# Reading a minibinder interface on a DRTGG domain, edit by edit

The target is a DRTGG domain-containing protein from Eubacteriales, and the binder is a minibinder of 64 residues. The effects and contacts described here are a structural model's likely predictions, none of them verified by experiment.

Target sequence: MLVSEIMKTVNATLLTKDLPGQRDISHAFSADMMSDVLAYADSHMLLITGLSNPQTIRTAEMLDISCVLYVRGKKPDELSLAMAKRNGITVLCSNLSMFDACGLLYQAGIRGGIINNGE

Starting binder: SRALRLRLIQMAARRFIVVFQIGDPVVGIAEVRDRKGNPWKVVLDMYYDGGELVIYRANVVRQN

Here is the predicted structure of the unmutated complex.
């Protein structure tokens, strides 16, 4: 899905309007604990989160994640948004709950990927 | 197995890099290899107790 299609699907606002181009996204990871994001997400995924503190954008930068969707009407602070822009990270926000945002994106064809936990 | 998981956590505890240390939790990350050479990512959630970091949660994830 292109960023513009994601925005329509979850009624999102683009906070990084000055970034060039559209990203093509097929997978997502949703969590509010950044230790879980560090463990299970990777660079091609959309990060879906309600955690608006500075950990979120720092985690995205560390994983080379290029797109972050905030849910529950959460937004990054000004410093985190500036860090996202400097690193070419697309930032979206939606008033939807995490469950509804995930559900709508899943219906549109986004998938979560496979988790291997060492069993 | 529980034994493999414990070994990987113990290896990570000796070599992790702190990712977050403001507030709770303190988060560390390490890349380790098992005896077969398979790569693993270990993410540790910790807190300070008496000046020591105590692990209370770990994610142990096989890498490809």
């Amino acid at each position: 899905m292109l960023v513009s299609e994601i925005m329509k699907t979850v009624n999102a606002t683009l906070l990084t309007k000055d970034l060039p181009g559209q990203r093509d996204i097929s997978h997502a990871f949703s969590a509010d604990m950044m230790s879980d994001v560090l463990a299970y997400a990777d660079s091609h995924m959309l990060l879906i989160t309600g955690l608006s503190n500075p950990q979120t954008i720092r985690t995205a930068e560390m994983l080379d994640i290029s797109c972050v969707l905030y849910v529950r009407g959460k937004k990054p602070d000004e410093l985190s948004l500036a860090m996202a822009k400097r690193n070419g990270i697309t930032v979206l926000c939606s008033n939807l709950s995490m469950f509804d945002a995930c559900g709508l994106l899943y219906q549109a064809g986004i998938r979560g990927g496979i988790i291997n936990n060492g069993e | 197995s529980r034994a493999l998981r414990l070994r990987l956590i113990q290896m990570a505890a000796r070599r992790f890099i702190v990712v977050f240390q403001i507030g709770d939790p303190v988060v560390g990350i390490a890349e380790v290899r098992d005896r077969k050479g398979n790569p693993w990512k270990v993410v540790l959630d910790m807190y300070y107790d008496g000046g020591e970091l105590v692990i209370y949660r770990a994610n142990v994830v096989r890498q490809n």

The starting design sets the strands of a small sheet against the target. At one end, the binder's V19 and F20 meet target residues L38, M62, M34, Q55 and R58. In the middle, V43 packs against S35, L38 and A39, K41 hydrogen-bonds to the backbone of L38, and D45 bonds to S35. Along the fourth strand, R57 pairs with the acid D36, N59 bonds to D36 and Y40, and V61 rests on A39 and Y40. V27, W40 and R62 add smaller contacts, with S35, G118 and N116.

## Step 1: F20->Y/R57->Q

The template's F20, on strand 1, packs on the target's M34, Q55 and R58. R57, on strand 4, packs on M33, bonds to S35 and forms a salt bridge with D36. What happens when the first gains a hydroxyl and the second loses its charge?

Prediction: the pair is disfavored by the calculation, and the template stays as it is. The model settles on no reliable placement for the variant, so its contacts can't be read. Neutral glutamine cannot keep the salt bridge with D36, which may contribute, but the edits aren't separated.

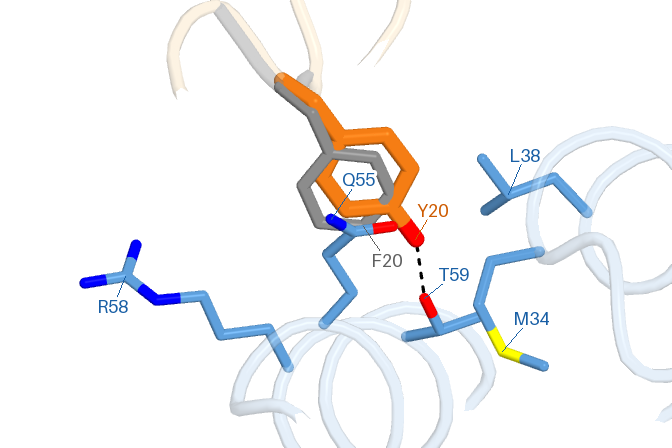
Close-up of F20->Y near the target's M34, L38, Q55, R58 and T59, with the old side chain gray, the new one orange and the target blue. Here and below, any dashes link polar atoms that lie close in one sampled model; a bond that most other predictions lack is treated as absent in the text.

## Step 2: Q10->E/N59->W

Q10 sits on the helix and touches nothing on the target steadily. N59, on strand 4, bonds to D36 and Y40 and packs on A39 and Y40. Can a large aromatic ring replace a small polar group here?

Prediction: the edited binder is more likely to bind, by the model, and both edits join the template. W59 now packs on M33, S35, D36, A39 and Y40 and still bonds to D36, while E10 remains out of contact. V27, W40 and R57 lose contacts with S35, G118 and D36. The broad tryptophan surface probably outweighs those losses.

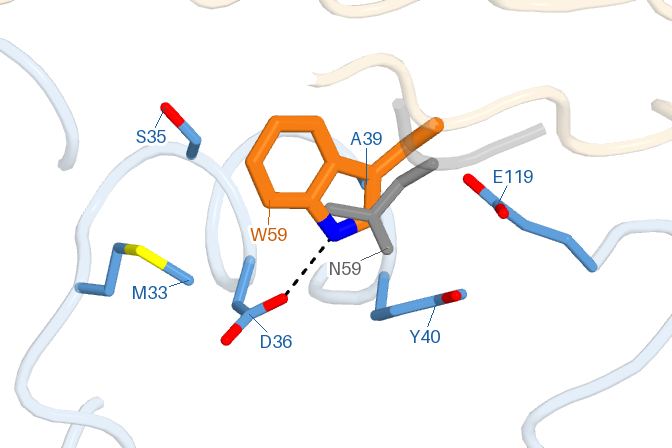
Close-up of N59->W with target residues M33, S35, D36, A39, Y40 and E119.

## Step 3: V19->K/A58->H/W59->N/R62->L

V19 packs on the target's L38 and M62, and W59 has the broad contacts just described. A58 only grazes E119, and R62 has no lasting contact. How does the interface take four changes at once?

Prediction: strongly disfavored by the calculation; the template is kept. The variant has no dependable placement to inspect. A charged lysine in place of V19, beside two greasy residues, is one plausible cause, though the four edits can't be told apart.

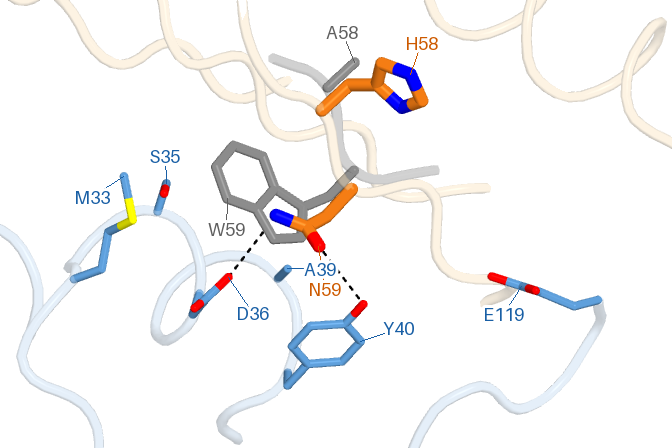
Close-up of W59->N and A58->H with target residues M33, S35, D36, A39, Y40 and E119.

## Step 4: R5->N/F20->S

R5, on the helix, packs on the target's E119, and F20 packs on M34 and Q55. Does the site tolerate smaller, uncharged polar groups at both places?

Prediction: this binder is less likely to bind, by the model, and neither edit is kept. No trustworthy new contacts emerge. Serine offers far less hydrophobic surface to M34 than phenylalanine does, a likely but unisolated part of the loss.

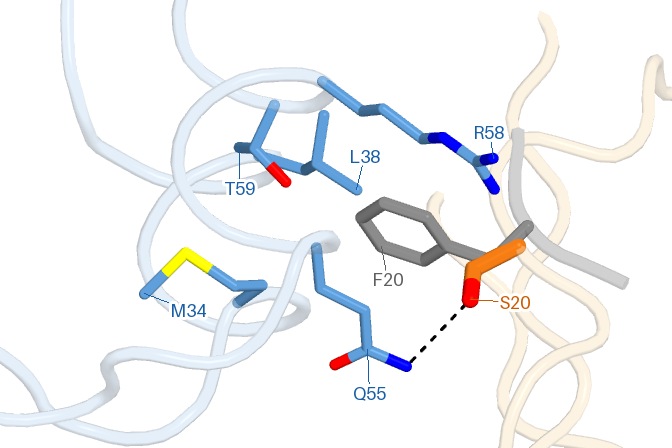
Close-up of F20->S with target residues M34, L38, Q55, R58 and T59.

## Step 5: W40->Q

W40, on strand 3, has no steady contact in the current template. Is it therefore free to change?

Prediction: no; this single edit is strongly disfavored by the calculation, and W40 stays. The model gives no firm position for Q40, and the contacts don't explain the size of the drop. A residue can evidently matter to the prediction without a lasting contact of its own.

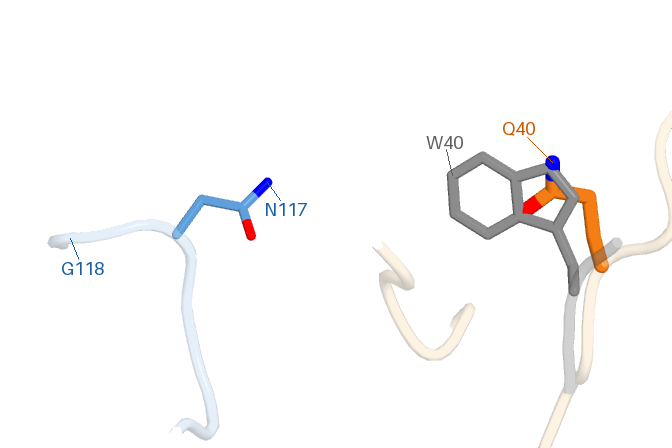
Close-up of W40->Q with target residues N117 and G118.

## Step 6: V61->H

V61, near the end of strand 4, packs on the target's Y40. Would a histidine ring serve as well against that tyrosine?

Prediction: far less likely to bind, by the model, so valine remains. Where H61 would sit is left unresolved. Histidine is larger and more polar than valine, and probably suits this small hydrophobic contact poorly.

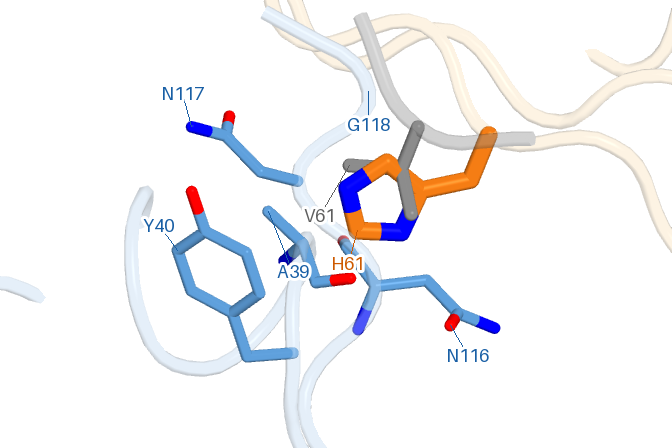
Close-up of V61->H with target residues A39, Y40, N116, N117 and G118.

## Step 7: F20->Y

This edit appeared in step 1 with a partner; now it stands alone. F20 packs on M34 and Q55. What does one added hydroxyl bring?

Prediction: the calculation is essentially neutral, and the template keeps phenylalanine. Y20 retains both packing contacts and adds hydrogen bonds to T59 and to the backbone of Q55. The preserved aromatic ring may explain why nothing is lost, but the extra bonds bring no predicted gain.

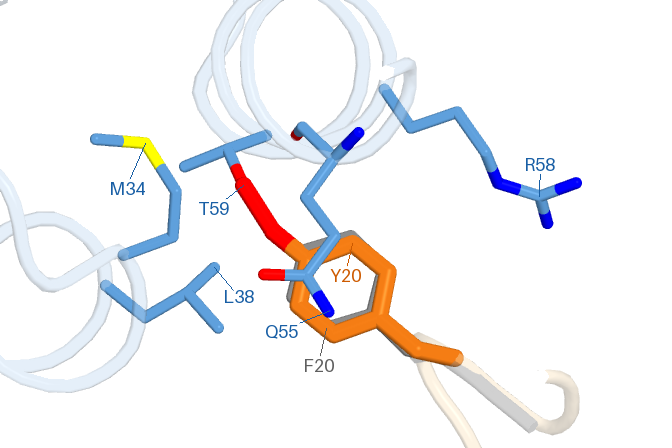
Close-up of F20->Y with target residues M34, L38, Q55, R58 and T59.

## Step 8: F20->K/W40->Y

F20 still packs on M34 and Q55, and W40 still lacks a steady contact. What if one ring becomes a charged chain and the other a smaller ring?

Prediction: disfavored by the calculation, with no change to the template. The variant's interface is too uncertain to describe. Lysine's charge is a likely poor match for M34, but the tyrosine at 40 could also be responsible.

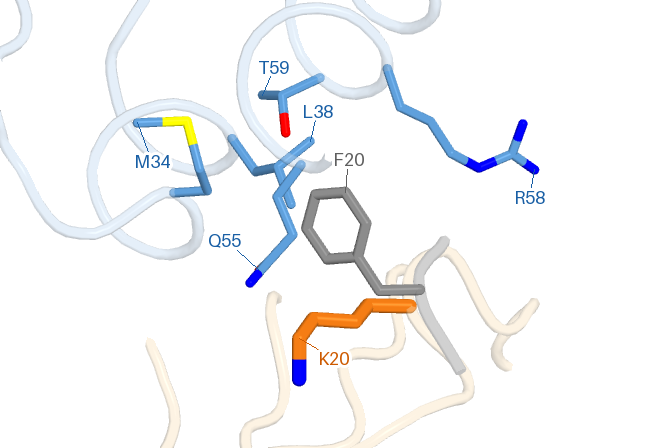
Close-up of F20->K with target residues M34, L38, Q55, R58 and T59.

## Step 9: F20->Y/I22->Q/V61->M/R62->L

F20 packs on M34 and Q55, I22 on Q55, and V61 on Y40; R62 has no steady contact. Can these four edits work together?

Prediction: the combination is less likely to bind, by the model, and is set aside. It yields no reliable contacts. Because tyrosine alone at 20 was neutral, the loss more likely comes from the other edits or from the combination.

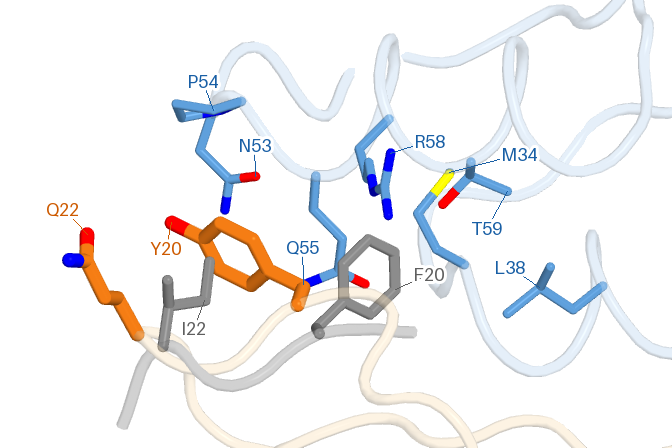
Close-up of F20->Y and I22->Q with target residues M34, L38, N53, P54, Q55, R58 and T59.

## Step 10: V43->F/V60->L

V43, on strand 3, packs on the target's S35, L38 and A39. V60, on strand 4, shares a backbone-to-backbone hydrogen bond with E119. Is there room for larger hydrophobic groups?

Prediction: strongly disfavored by the calculation, so both valines stay. No settled arrangement is available for the pair. A phenylalanine may be too bulky beside the small S35 and A39, though V60->L could share the blame.

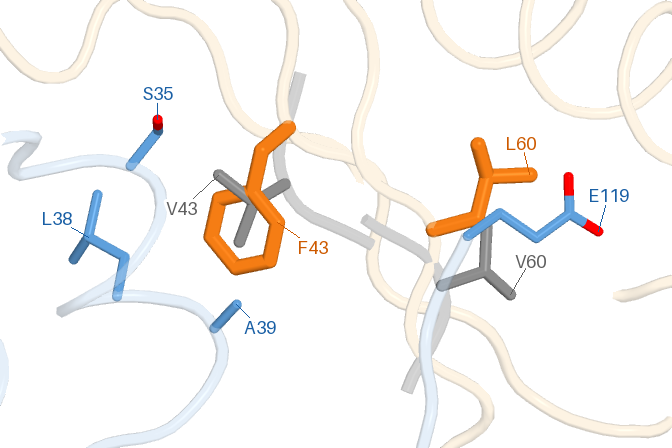
Close-up of V43->F and V60->L with target residues S35, L38, A39 and E119.

## Step 11: R5->L/F20->Y/W40->Y/A58->I

R5 packs on E119, which A58 only brushes. F20 packs on M34 and Q55, while W40 has no steady contact. What follows from making the E119 end greasier?

Prediction: much less likely to bind, by the model; the template is unchanged. The new side chains can't be placed with confidence. Leucine gives up the positive charge that suits acidic E119, one possible factor among four edits.

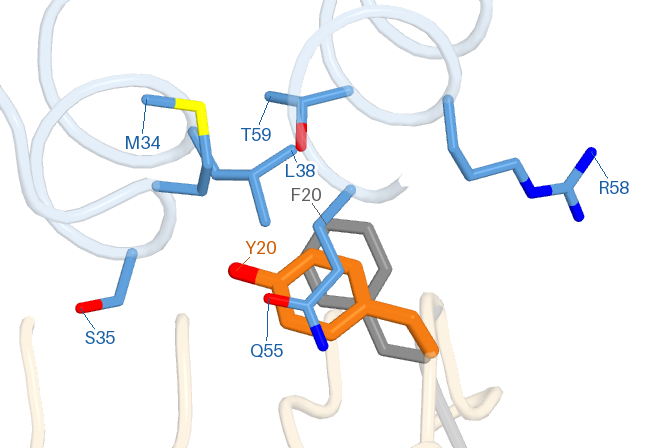
Close-up of F20->Y with target residues M34, S35, L38, Q55, R58 and T59.

## Step 12: F20->L/W59->R/V61->L/R62->L

F20 packs on M34 and Q55. W59 covers M33, S35, D36, A39 and Y40 and bonds to D36. V61 packs on Y40, and R62 has no lasting contact. Could an arginine facing D36 make up for the lost rings?

Prediction: the set is strongly disfavored by the calculation, and none of it is kept. The model finds no dependable interface. Both aromatic surfaces disappear, which probably hurts, but no single edit can be held responsible.

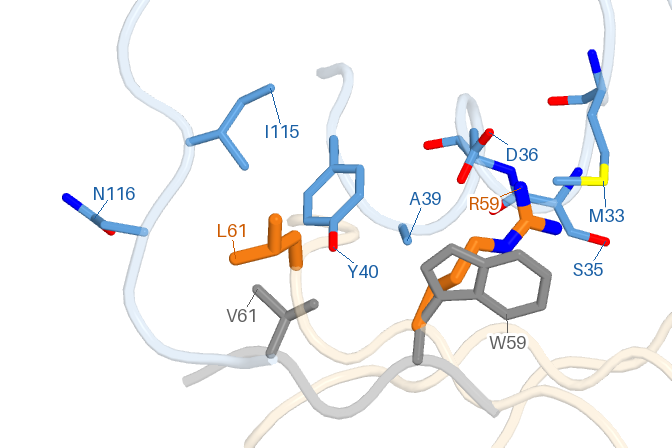
Close-up of W59->R and V61->L, the variant laid onto the earlier design's pose, with target residues M33, S35, D36, A39, Y40, I115 and N116.

## Step 13: V19->L/V61->I

V19 packs on L38 and M62, and V61 on Y40. Both replacements are hydrophobic and only slightly larger. Is greasiness enough?

Prediction: less likely to bind, by the model, and both valines remain. The new contacts are unresolved. Since the hydrophobic character is kept, size or shape is the likelier problem, at one position or both.

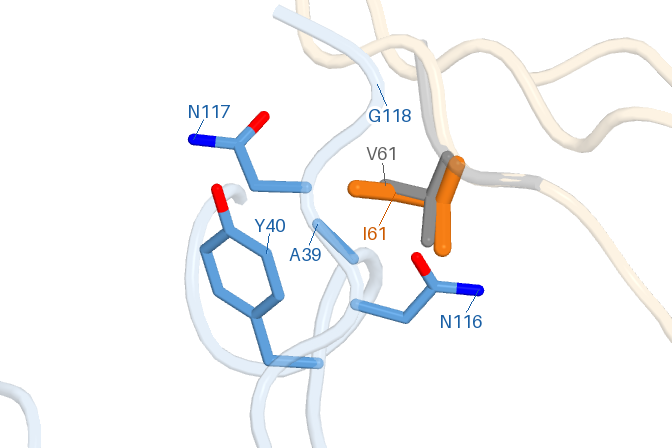
Close-up of V61->I with target residues A39, Y40, N116, N117 and G118.

## Step 14: K41->R/D45->N

K41, on strand 3, packs on A39 and its side chain bonds to the backbone of L38 and A39. D45 bonds to S35. What changes when lysine becomes arginine and the acid becomes its neutral relative?

Prediction: the pair is favored by the calculation, and both edits enter the template. R41 bonds to the backbone of L38 and A41, still packs on A39, and gains a salt bridge with D42. N45 keeps the bond to S35. I29 gains contact with L38, while R57 loses M33. The new charge pairing at D42 is a reasonable explanation, though the edits aren't separated.

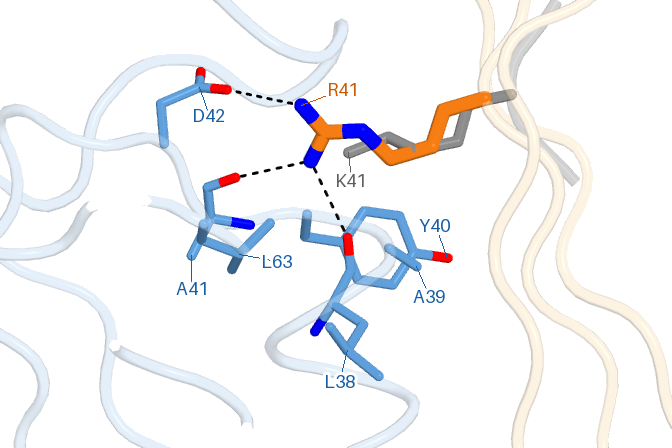
Close-up of K41->R with target residues L38, A39, Y40, A41, D42 and L63.

## Step 15: R41->K/W59->N

Both edits restore starting residues. R41 has the contacts just described, and W59 packs on M33, S35, A39 and Y40 and bonds to D36. Does the template still need them?

Prediction: the reversal is disfavored by the calculation, so R41 and W59 stay. K41 keeps L38 and A39 but loses the salt bridge with D42. N59 bonds to D36 and Y40 but no longer packs on M33 or S35. V27, W40 and R57 regain contacts with S35, G118 and D36, while I29 loses L38. The lost aromatic surface and charge pairing probably cost more than is regained.

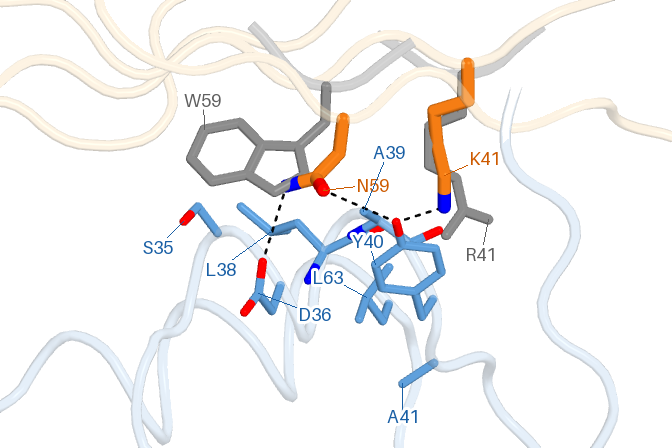
Close-up of W59->N and R41->K with target residues S35, D36, L38, A39, Y40, A41 and L63.

## Step 16: V18->F

V18, on strand 1, just grazes the target's R58. Does a large ring matter at the edge of the interface?

Prediction: more likely to bind, by the model, and F18 joins the template. Its own contacts stay marginal, now brushing M62 as well as R58, and W40 regains G118. These small shifts don't fully explain the gain.

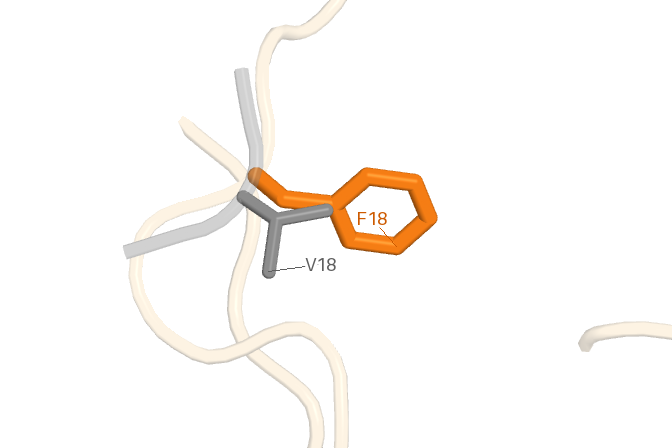
Close-up of V18->F, with no target residue close enough to be drawn.

## Step 17: F16->A

F16 lies in a loop, without steady target contact. Can its ring be trimmed away?

Prediction: this edit is disfavored by the calculation, and F16 is retained. A16 also touches nothing steadily, but W40 loses G118 and V61 loses A39. The effect seems indirect, and the contacts don't show how it arises.

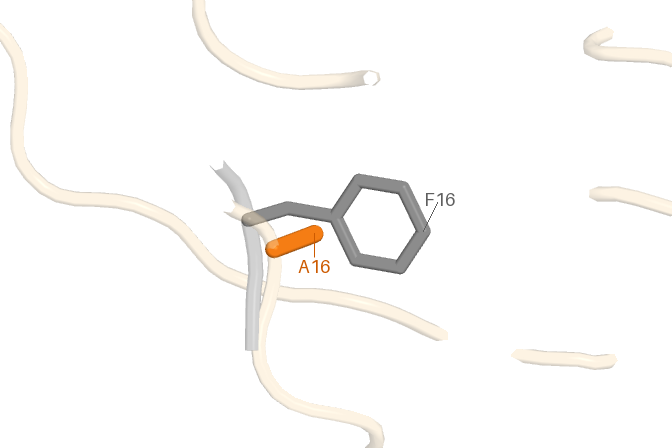
Close-up of F16->A, with no target residue close enough to be drawn.

## Step 18: L6->E/F18->V/P25->E/G28->A

L6, P25 and G28 have no steady target contact, and F18 only brushes R58 and M62. F18->V restores the starting residue. What can four edits away from the main contacts do?

Prediction: the set is favored by the calculation, and all four edits are carried forward. V18 just grazes M62, and the other three stay out of contact. I22 gains Q55 and I29 trades L38 for M62, while F20 loses R58 and W40 loses G118. This mixed exchange doesn't explain the improvement, and no edit can be credited alone.

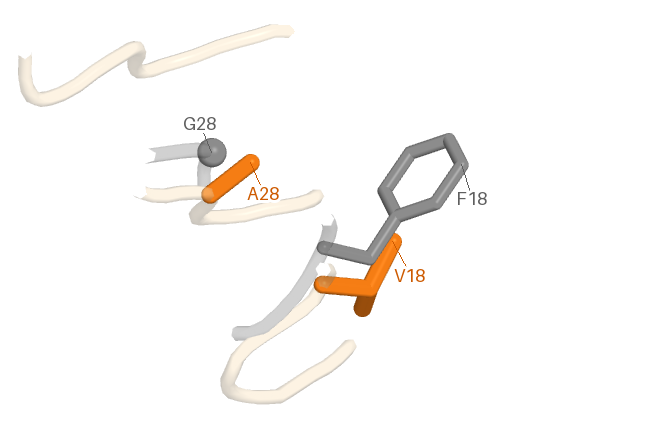
Close-up of F18->V and G28->A, with no target residue close enough to be drawn.

## The overall best design

The template after step 18 is the overall best, predicted to be far better than the start. It differs by L6->E, Q10->E, P25->E, G28->A, K41->R, D45->N and N59->W.

Final binder: SRALRERLIEMAARRFIVVFQIGDEVVAIAEVRDRKGNPWRVVLNMYYDGGELVIYRAWVVRQN

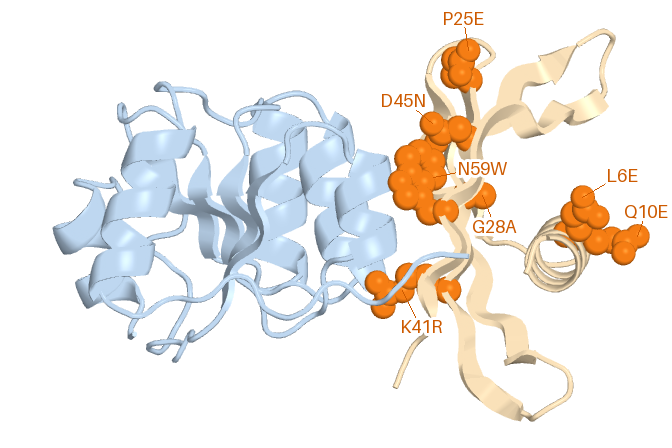
The whole final complex, with the target pale blue, the binder pale orange, and side chains that differ from the start as orange spheres.

## What this target wants from a binder

The predictions favor a broad aromatic at 59, where tryptophan covers M33, S35, A39 and Y40 and bonds to D36. Every set replacing it fares worse, though always alongside other edits. They also favor arginine at 41, placed to pair with D42, and N45 bonded to S35, though these two gains arrived together.

At 20, an aromatic ring looks best: phenylalanine and tyrosine are nearly equal, while sets containing serine, lysine or leucine lose. At 61, keep valine against A39 and Y40; histidine alone is strongly disfavored, and sets with larger hydrophobics also lose. Valine is the safer choice at 19 and 43 too, with less certainty because those edits were never tested alone. R5 near E119 is likewise worth keeping.

Finally, avoid treating quiet positions as free. W40 and F16 each matter to the prediction when changed alone, despite having no steady contact at the time, and why they do remains open.